# Nanobody mutations against a YCII-related domain-containing protein

Target, a YCII-related domain-containing protein from Flaviaesturariibacter: MFLINLTYRVAPDEVDRHLDAHRVFLERGYADGHFICSGPKAPRTGGIILARGDYDSIMRLIAEDPFYVHSVAEYHLQEFQPTMWAKGFDLTPGPSPGGEG

Starting nanobody, numbered sequentially along the chain: QVQLVESGGSLVQPGGSLRLSCAASGRTSDIVAMGWFRQAPGKEREFVAAIIVIPGAPNYADSAKGRFTLSRDNTKNTVYLQMNSLKPDDTAVYYCAAVDRHNGIVFGGDFAYWGQGTQVTVSS

Here is the predicted structure of the unmutated complex.
């Protein structure tokens, strides 16, 4: 699994200009089964996306994000292996995308 | 270990064009992004352009949009920065930078690997 940590590099007004397009990107990520949850940081200095998939699939998704295309945010990617989760939440990957390596 | 070697920096007249290249060597299979930064005298280093290796999607700082084009040759692990309509404000040392998959940084922030820089001077 991946924690995608976005940190805004532009003013909130510039972030807001791209926010609707960013939400469309997020909807595609959820529909594809890659995105588990996402939201703004507190305070609003960026956002976090919790995702599953292989590294190359996550990089392809980031390249489609309007926040990447317009240089709105920097991206920090942390891979981790969930071994524990809350009752009623299973964070183990769905069908594996074939991440060898 | 990744080594980056820039070339192509030169003196050009305003309105001119220049092509920078950066060749990566070493453990290049782990590189996930390559990009260019620049530093003018007395200023902080600033982002110019970067490309995510897969799927090869570039992005640009506002100062570069419409004038600079970043491309990558996958077979040679080389990125090119085509700079057109150059202005005196583009005068700087241009640094190639790269991130591997172990750094956690995909775009922005501090890149893990840096070249020595190549001087671009735009003056009549």
């Amino acid at each position: 699994m991946f924690l995608i940590n976005l940190t805004y590099r532009v003013a909130p007004d510039e972030v807001d200009r791209h926010l609707d397009a960013h939400r469309v990107f997020l909807e595609r990520g959820y529909a594809d089964g890659h995105f588990i949850c996402s939201g703004p940081k507190a305070p609003r200095t960026g956002g976090i996306i919790l995702a599953r998939g292989d590294y190359d699939s996550i990089m392809r998704l980031i390249a489609e994000d309007p926040f990447y295309v317009h240089s709105v945010a920097e991206y920090h990617l942390q891979e981790f292996q969930p071994t524990m989760w809350a009752k009623g939440f299973d964070l183990t990957p769905g069908p594996s995308p074939g991440g060898e390596g | 270990q990744v080594q980056l070697v820039e070339s192509g920096g030169s003196l050009v007249q305003p309105g001119g064009s220049l092509r920078l290249s950066c060749a990566a060597s070493g453990r290049t299979s782990d590189i996930v992004a390559m990009g260019w930064f620049r530093q003018a005298p007395g200023k902080e280093r600033e982002f110019v352009a970067a490309i995510i290796v897969i799927p090869g999607a570039p992005n640009y700082a506002d100062s570069a949009k419409g004038r600079f084009t970043l491309s990558r040759d996958n077979t040679k692990n080389t990125v090119y920065l085509q700079m057109n309509s150059l202005k005196p404000d583009d005068t700087a040392v241009y640094y190639c930078a790269a991130v591997d998959r172990h750094n956690g940084i995909v775009f922005g922030g501090d890149f893990a690997y840096w070249g020595q820089g190549t001087q671009v001077t735009v003056s009549s």

All structures and binding outcomes here are predictions, with no affinity measurements behind them.

## Pro58→Val and Asn59→Arg

Together, these CDR2 mutations are predicted to diminish binding sharply. Pro58 grazes target Tyr68, while Asn59 hydrogen-bonds to target Tyr68 and Ser71 and rests against Val69. The variant has no reliable pose, and the two effects cannot be separated.

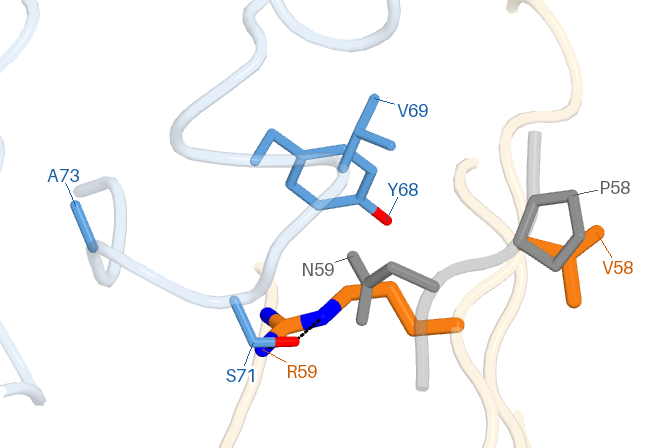
Pro58→Val and Asn59→Arg near target Tyr68, Val69 and Ser71, with old side chains gray, new ones orange and target residues blue. Only one of the repeated predictions is pictured each time, with dashes for its possible hydrogen bonds; the description keeps to bonds found in a majority of the models.

## Phe107→Asn

This CDR3 mutation is predicted to diminish binding. Phe107 lies against target Tyr68 and Tyr75 and pairs backbones with Tyr75. With asparagine the pose becomes uncertain, plausibly because a small amide cannot replace the aromatic surface.

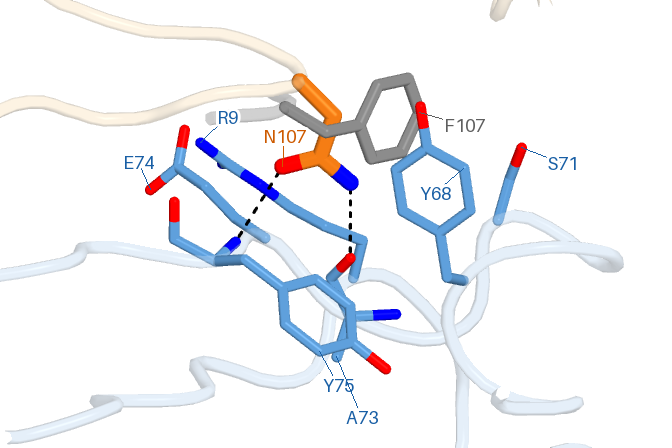
Phe107→Asn beside target Tyr68 and Tyr75.

## Pro55→Ala and Asn103→His

The pair is predicted to boost binding and becomes the working design. In CDR2, Pro55 presses on target Arg60 and Ala63; alanine only brushes Ala63, while the neighboring Ile54 gains a backbone hydrogen bond to target Arg60. In CDR3, His103 gives up asparagine's faint contact with target His76. This round alone cannot assign the credit.

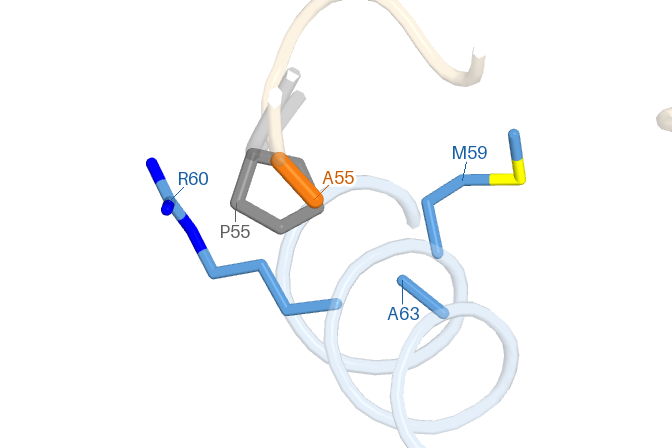
Pro55→Ala near target Met59, Arg60 and Ala63.

## Ala55→Pro

Restoring proline while keeping His103 is predicted to diminish binding. Contact with target Arg60 and Ala63 returns, but Ile54 loses its hydrogen bond. Alanine therefore contributes, perhaps by freeing the loop from proline's rigid ring.

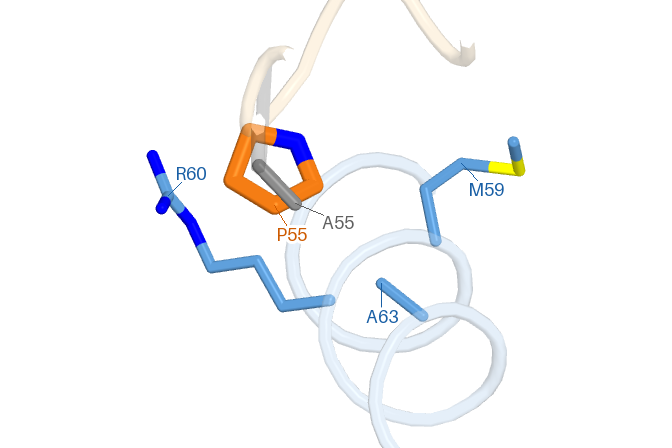
Ala55→Pro near target Met59, Arg60 and Ala63.

## Ala33→Ser

Predicted binding is essentially unchanged, and Ala33 stays. Neither residue at this CDR1 position holds a lasting target contact. Elsewhere, Asn59 merely moves its hydrogen bond to the backbone of target Tyr68.

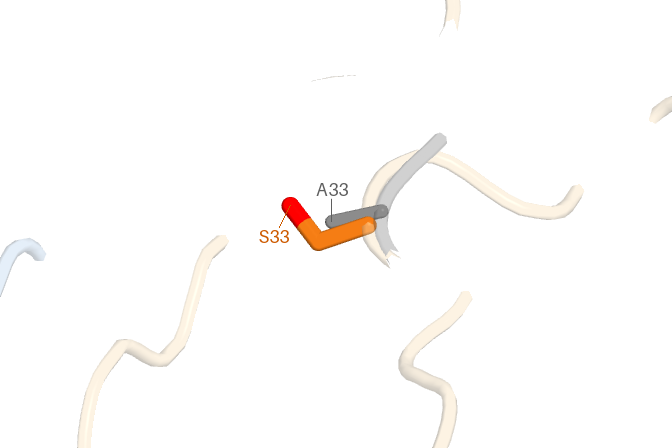
Ala33→Ser, with no target residue close enough to draw.

## Ile51→Val and Val106→Asn

This round is predicted to diminish binding. CDR2 position 51 grazes target Tyr68 either way. In CDR3, Val106 packs against target Met59, whereas asparagine only skims target Glu74, Tyr75 and His76. Ile54 also loses its bond to target Arg60. Lost hydrophobic contact may matter, but neither mutation is isolated.

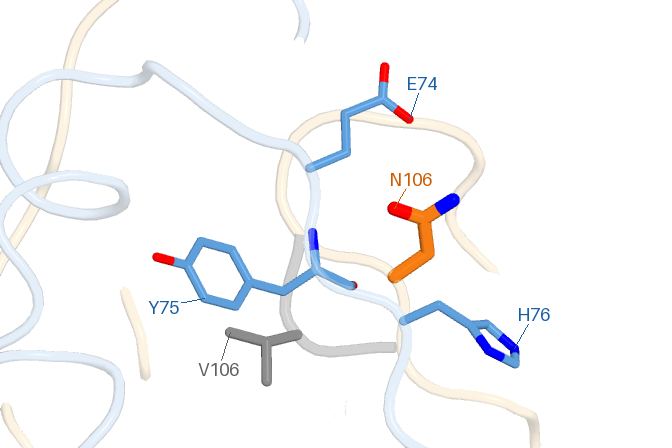
Val106→Asn near target Glu74, Tyr75 and His76, with the old binder laid onto the new pose.

## Ile52→Gly

Removing this CDR2 side chain is predicted to diminish binding severely. Ile52 nestles against target Met59, Ala63 and Tyr68, and its backbone hydrogen-bonds to Tyr68. Glycine yields no dependable pose, suggesting that isoleucine anchors the loop on this hydrophobic patch.

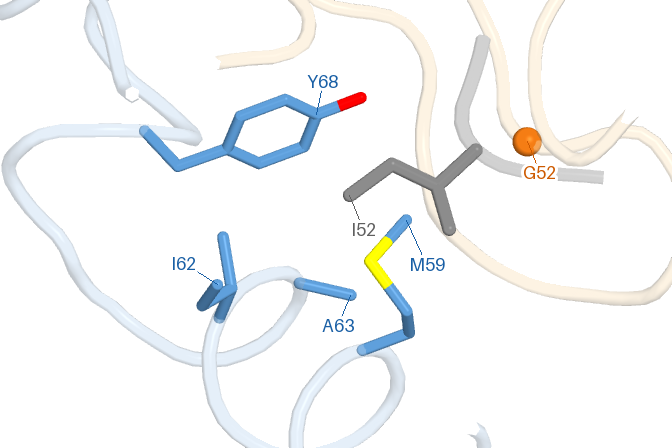
Ile52→Gly near target Met59, Ile62, Ala63 and Tyr68, with the variant laid onto the earlier design's pose.

## Gly104→His

The mutation leaves predicted binding about level and is not kept. In CDR3, glycine's backbone hydrogen bond with target Leu77 gives way to light histidine contacts with target His76, Leu77 and Gln78, apparently an even trade.

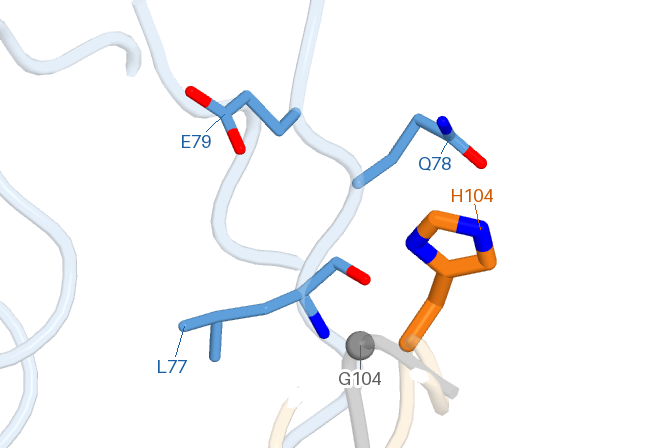
Gly104→His beside target Leu77, Gln78 and Glu79.

## Asn59→Phe

Phenylalanine here is predicted to diminish binding greatly. Asn59 both touches and hydrogen-bonds to target Tyr68, whereas the variant finds no convincing pose. The ring cannot supply that bond and may be too bulky.

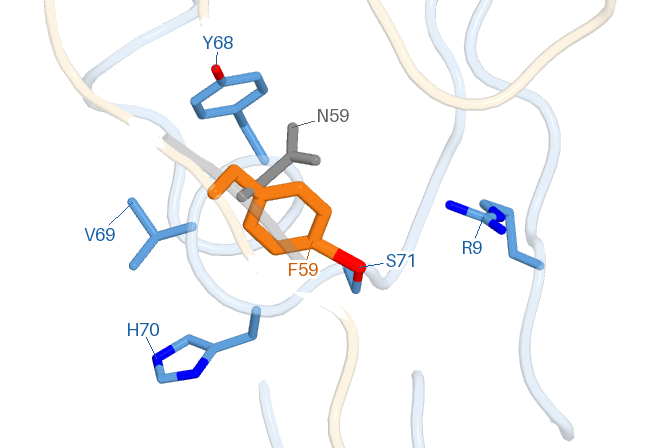
Asn59→Phe near target Tyr68, Val69 and Ser71.

## Val32→Gly

This CDR1 mutation is predicted to boost binding and joins the working design. Valine packs against target Tyr55 and Met59, which glycine scarcely reaches, and Ile54 loses its bond to target Arg60. These losses do not explain the gain, though they suggest that bond is dispensable.

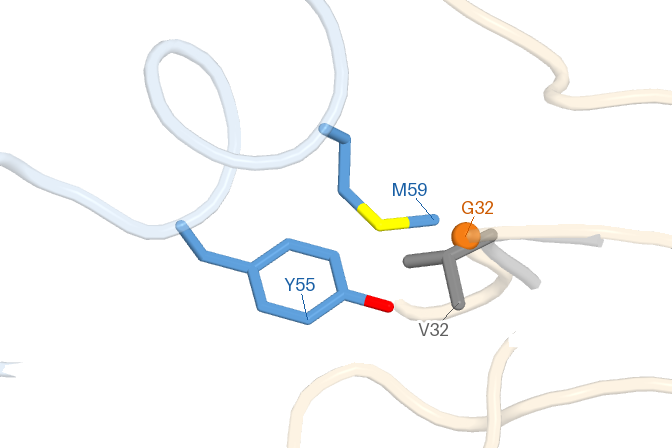
Val32→Gly beside target Tyr55 and Met59.

## Ala55→Pro with Gly32 in place

Proline is now predicted to diminish binding steeply. Alanine's light touch on target Ala63 gives way to an unresolved pose. The working design already lacks the Ile54 hydrogen bond, so loop shape seems a better explanation than that bond alone.

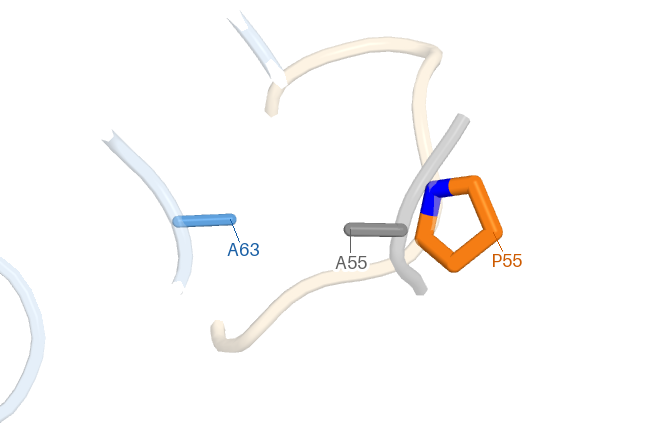
Ala55→Pro beside target Ala63.

## Ala33→Ser with Gly32 in place

In this round serine is predicted to boost binding, and it is carried forward. Both residues just graze target Met59. Framework Phe47 gains contact with target Arg9, while Arg101 loses a salt bridge to target Asp56 and Ile105 leaves target His76. The benefit seems indirect and may depend on the adjacent glycine.

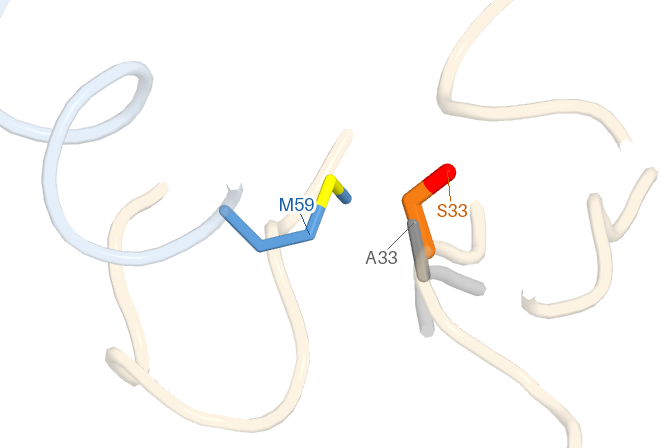
Ala33→Ser beside target Met59.

## Val106→Asn

On its own, this mutation is predicted to diminish binding. Asparagine keeps the backbone pairing with target Tyr75 but loses valine's packing against Tyr75 and His76. Although Arg101 regains its salt bridge to target Asp56, the branched nonpolar side chain appears more valuable.

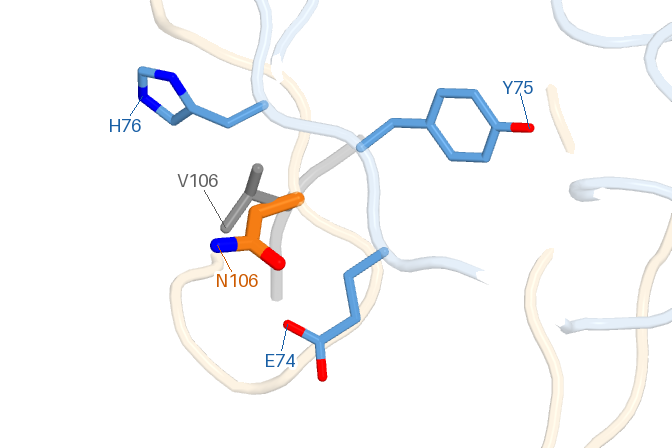
Val106→Asn beside target Glu74, Tyr75 and His76.

## Val106→Asn and Gly108→Pro

These CDR3 mutations are also predicted to diminish binding. Asn106 trades valine's packing for contact with target Glu74 and still bonds to the target Tyr75 backbone. Pro108 reaches Glu74 too, where glycine had no stable contact. CDR3 gains polar links to target Asp56 and Glu79, but Ile52 loses its bond to target Tyr68 and its contact with Ile62, which may offset them.

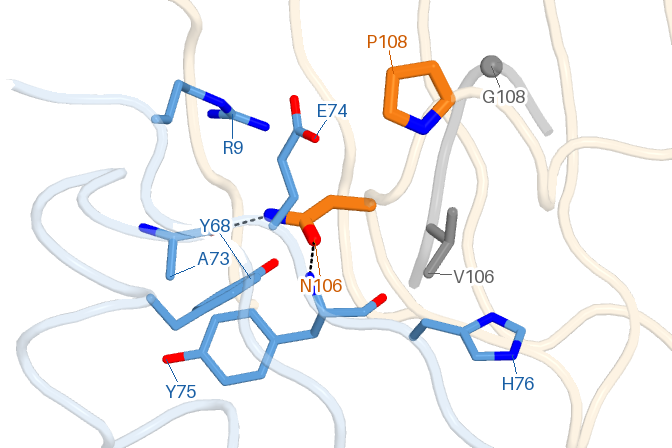
Val106→Asn and Gly108→Pro near target Glu74, Tyr75 and His76.

## Ala55→Pro with Gly32 and Ser33 in place

Once more, proline is predicted to diminish binding substantially. It covers target Arg60 and Ala63 more fully than alanine, but Ile54 leaves target Asp56 and Asn59 shifts from target Val69 to Ser71. The extra local contact apparently comes at the expense of how CDR2 sits.

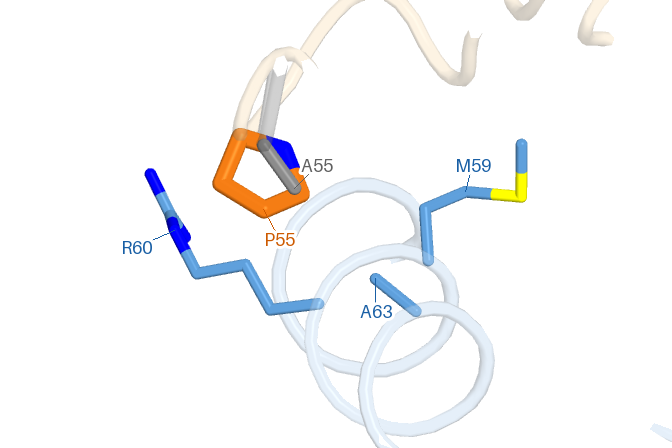
Ala55→Pro near target Met59, Arg60 and Ala63.

## Asn59→Arg

Arginine alone is predicted to diminish binding. It still touches target Tyr68, but replaces asparagine's bond to that residue's backbone with one to the target Ala73 backbone. Its position's contact with target Val69 disappears, as does that of Phe47 with target Arg9. Like phenylalanine, it may be too large here.

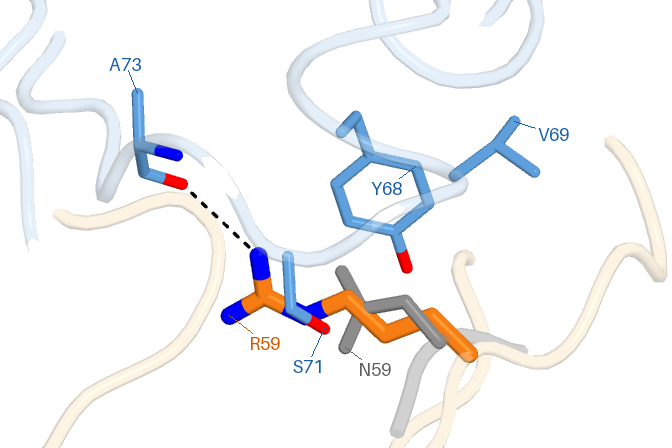
Asn59→Arg near target Tyr68, Val69, Ser71 and Ala73.

## Ile51→Val and Val106→Asn with Gly32 and Ser33 in place

The combination is predicted to diminish binding markedly. Position 51 still only grazes target Tyr68. Asn106 touches and bonds to target Tyr75 but loses valine's contact with His76, and Asn59 leaves target Val69. The drop exceeds that of Val106→Asn alone, so Ile51 may help support CDR2.

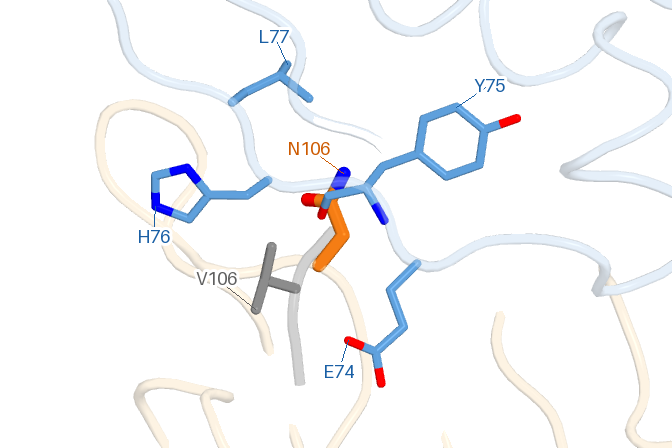
Val106→Asn beside target Glu74, Tyr75, His76 and Leu77.

## Arg101→Met

This CDR3 mutation is predicted to diminish binding. Both side chains lie against target Tyr55, while Asn59 exchanges contact with target Val69 for a bond to Ser71. Arginine's charge may suit the nearby target Asp56, though the working design has no salt bridge there.

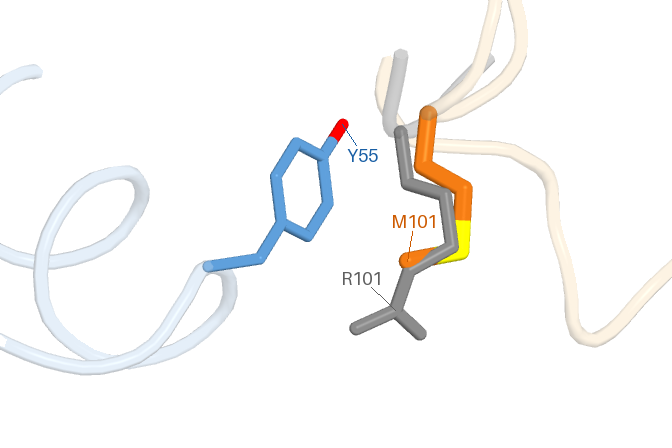
Arg101→Met beside target Tyr55.

## The final design

The best design carries Val32→Gly, Ala33→Ser, Pro55→Ala and Asn103→His. It is predicted to bind far better than the starting nanobody, with moderate confidence in the modelled interface.

Final sequence: QVQLVESGGSLVQPGGSLRLSCAASGRTSDIGSMGWFRQAPGKEREFVAAIIVIAGAPNYADSAKGRFTLSRDNTKNTVYLQMNSLKPDDTAVYYCAAVDRHHGIVFGGDFAYWGQGTQVTVSS

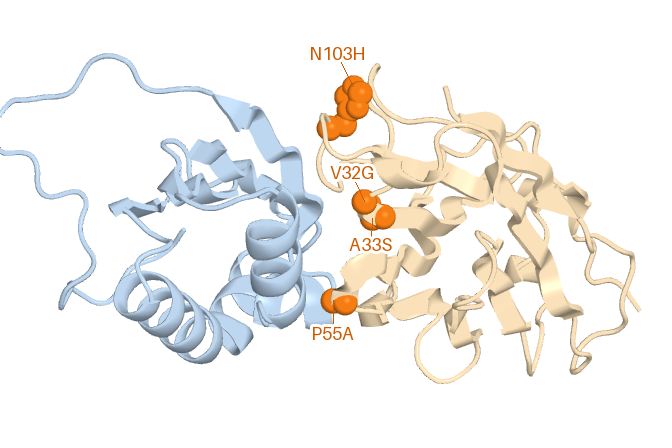
The final complex, with the target pale blue, the binder pale orange and side chains that differ from the start as orange spheres.

## What the predictions favor

The predictions favor hydrophobic coverage of the target's helical patch at Met59, Ile62, Ala63 and Tyr68, supplied by binder Ile52 with help from Ile105. Target Tyr68 also takes hydrogen bonds from binder Ile52, Ala57 and Asn59, and framework Tyr60 bonds to target Ser71. Binder position 59 does best with compact, polar asparagine; phenylalanine and arginine both fare worse.

Along the target strand at Tyr75 and His76, the models favor backbone pairing reinforced by nonpolar Val106. They also prefer aromatic Phe107, although it is not among the final design's main contacts. Asparagine is best avoided at both positions, as is shortening Ile51 or Ile52.

At the edges, the predictions favor Arg101 against target Tyr55 and small residues at binder positions 32, 33 and 55. Proline at 55 is consistently disfavored, while Ser33 helps only after Gly32 is present, and His103 has no separately shown benefit. Added contacts, even a salt bridge to target Asp56, do not reliably boost predicted binding.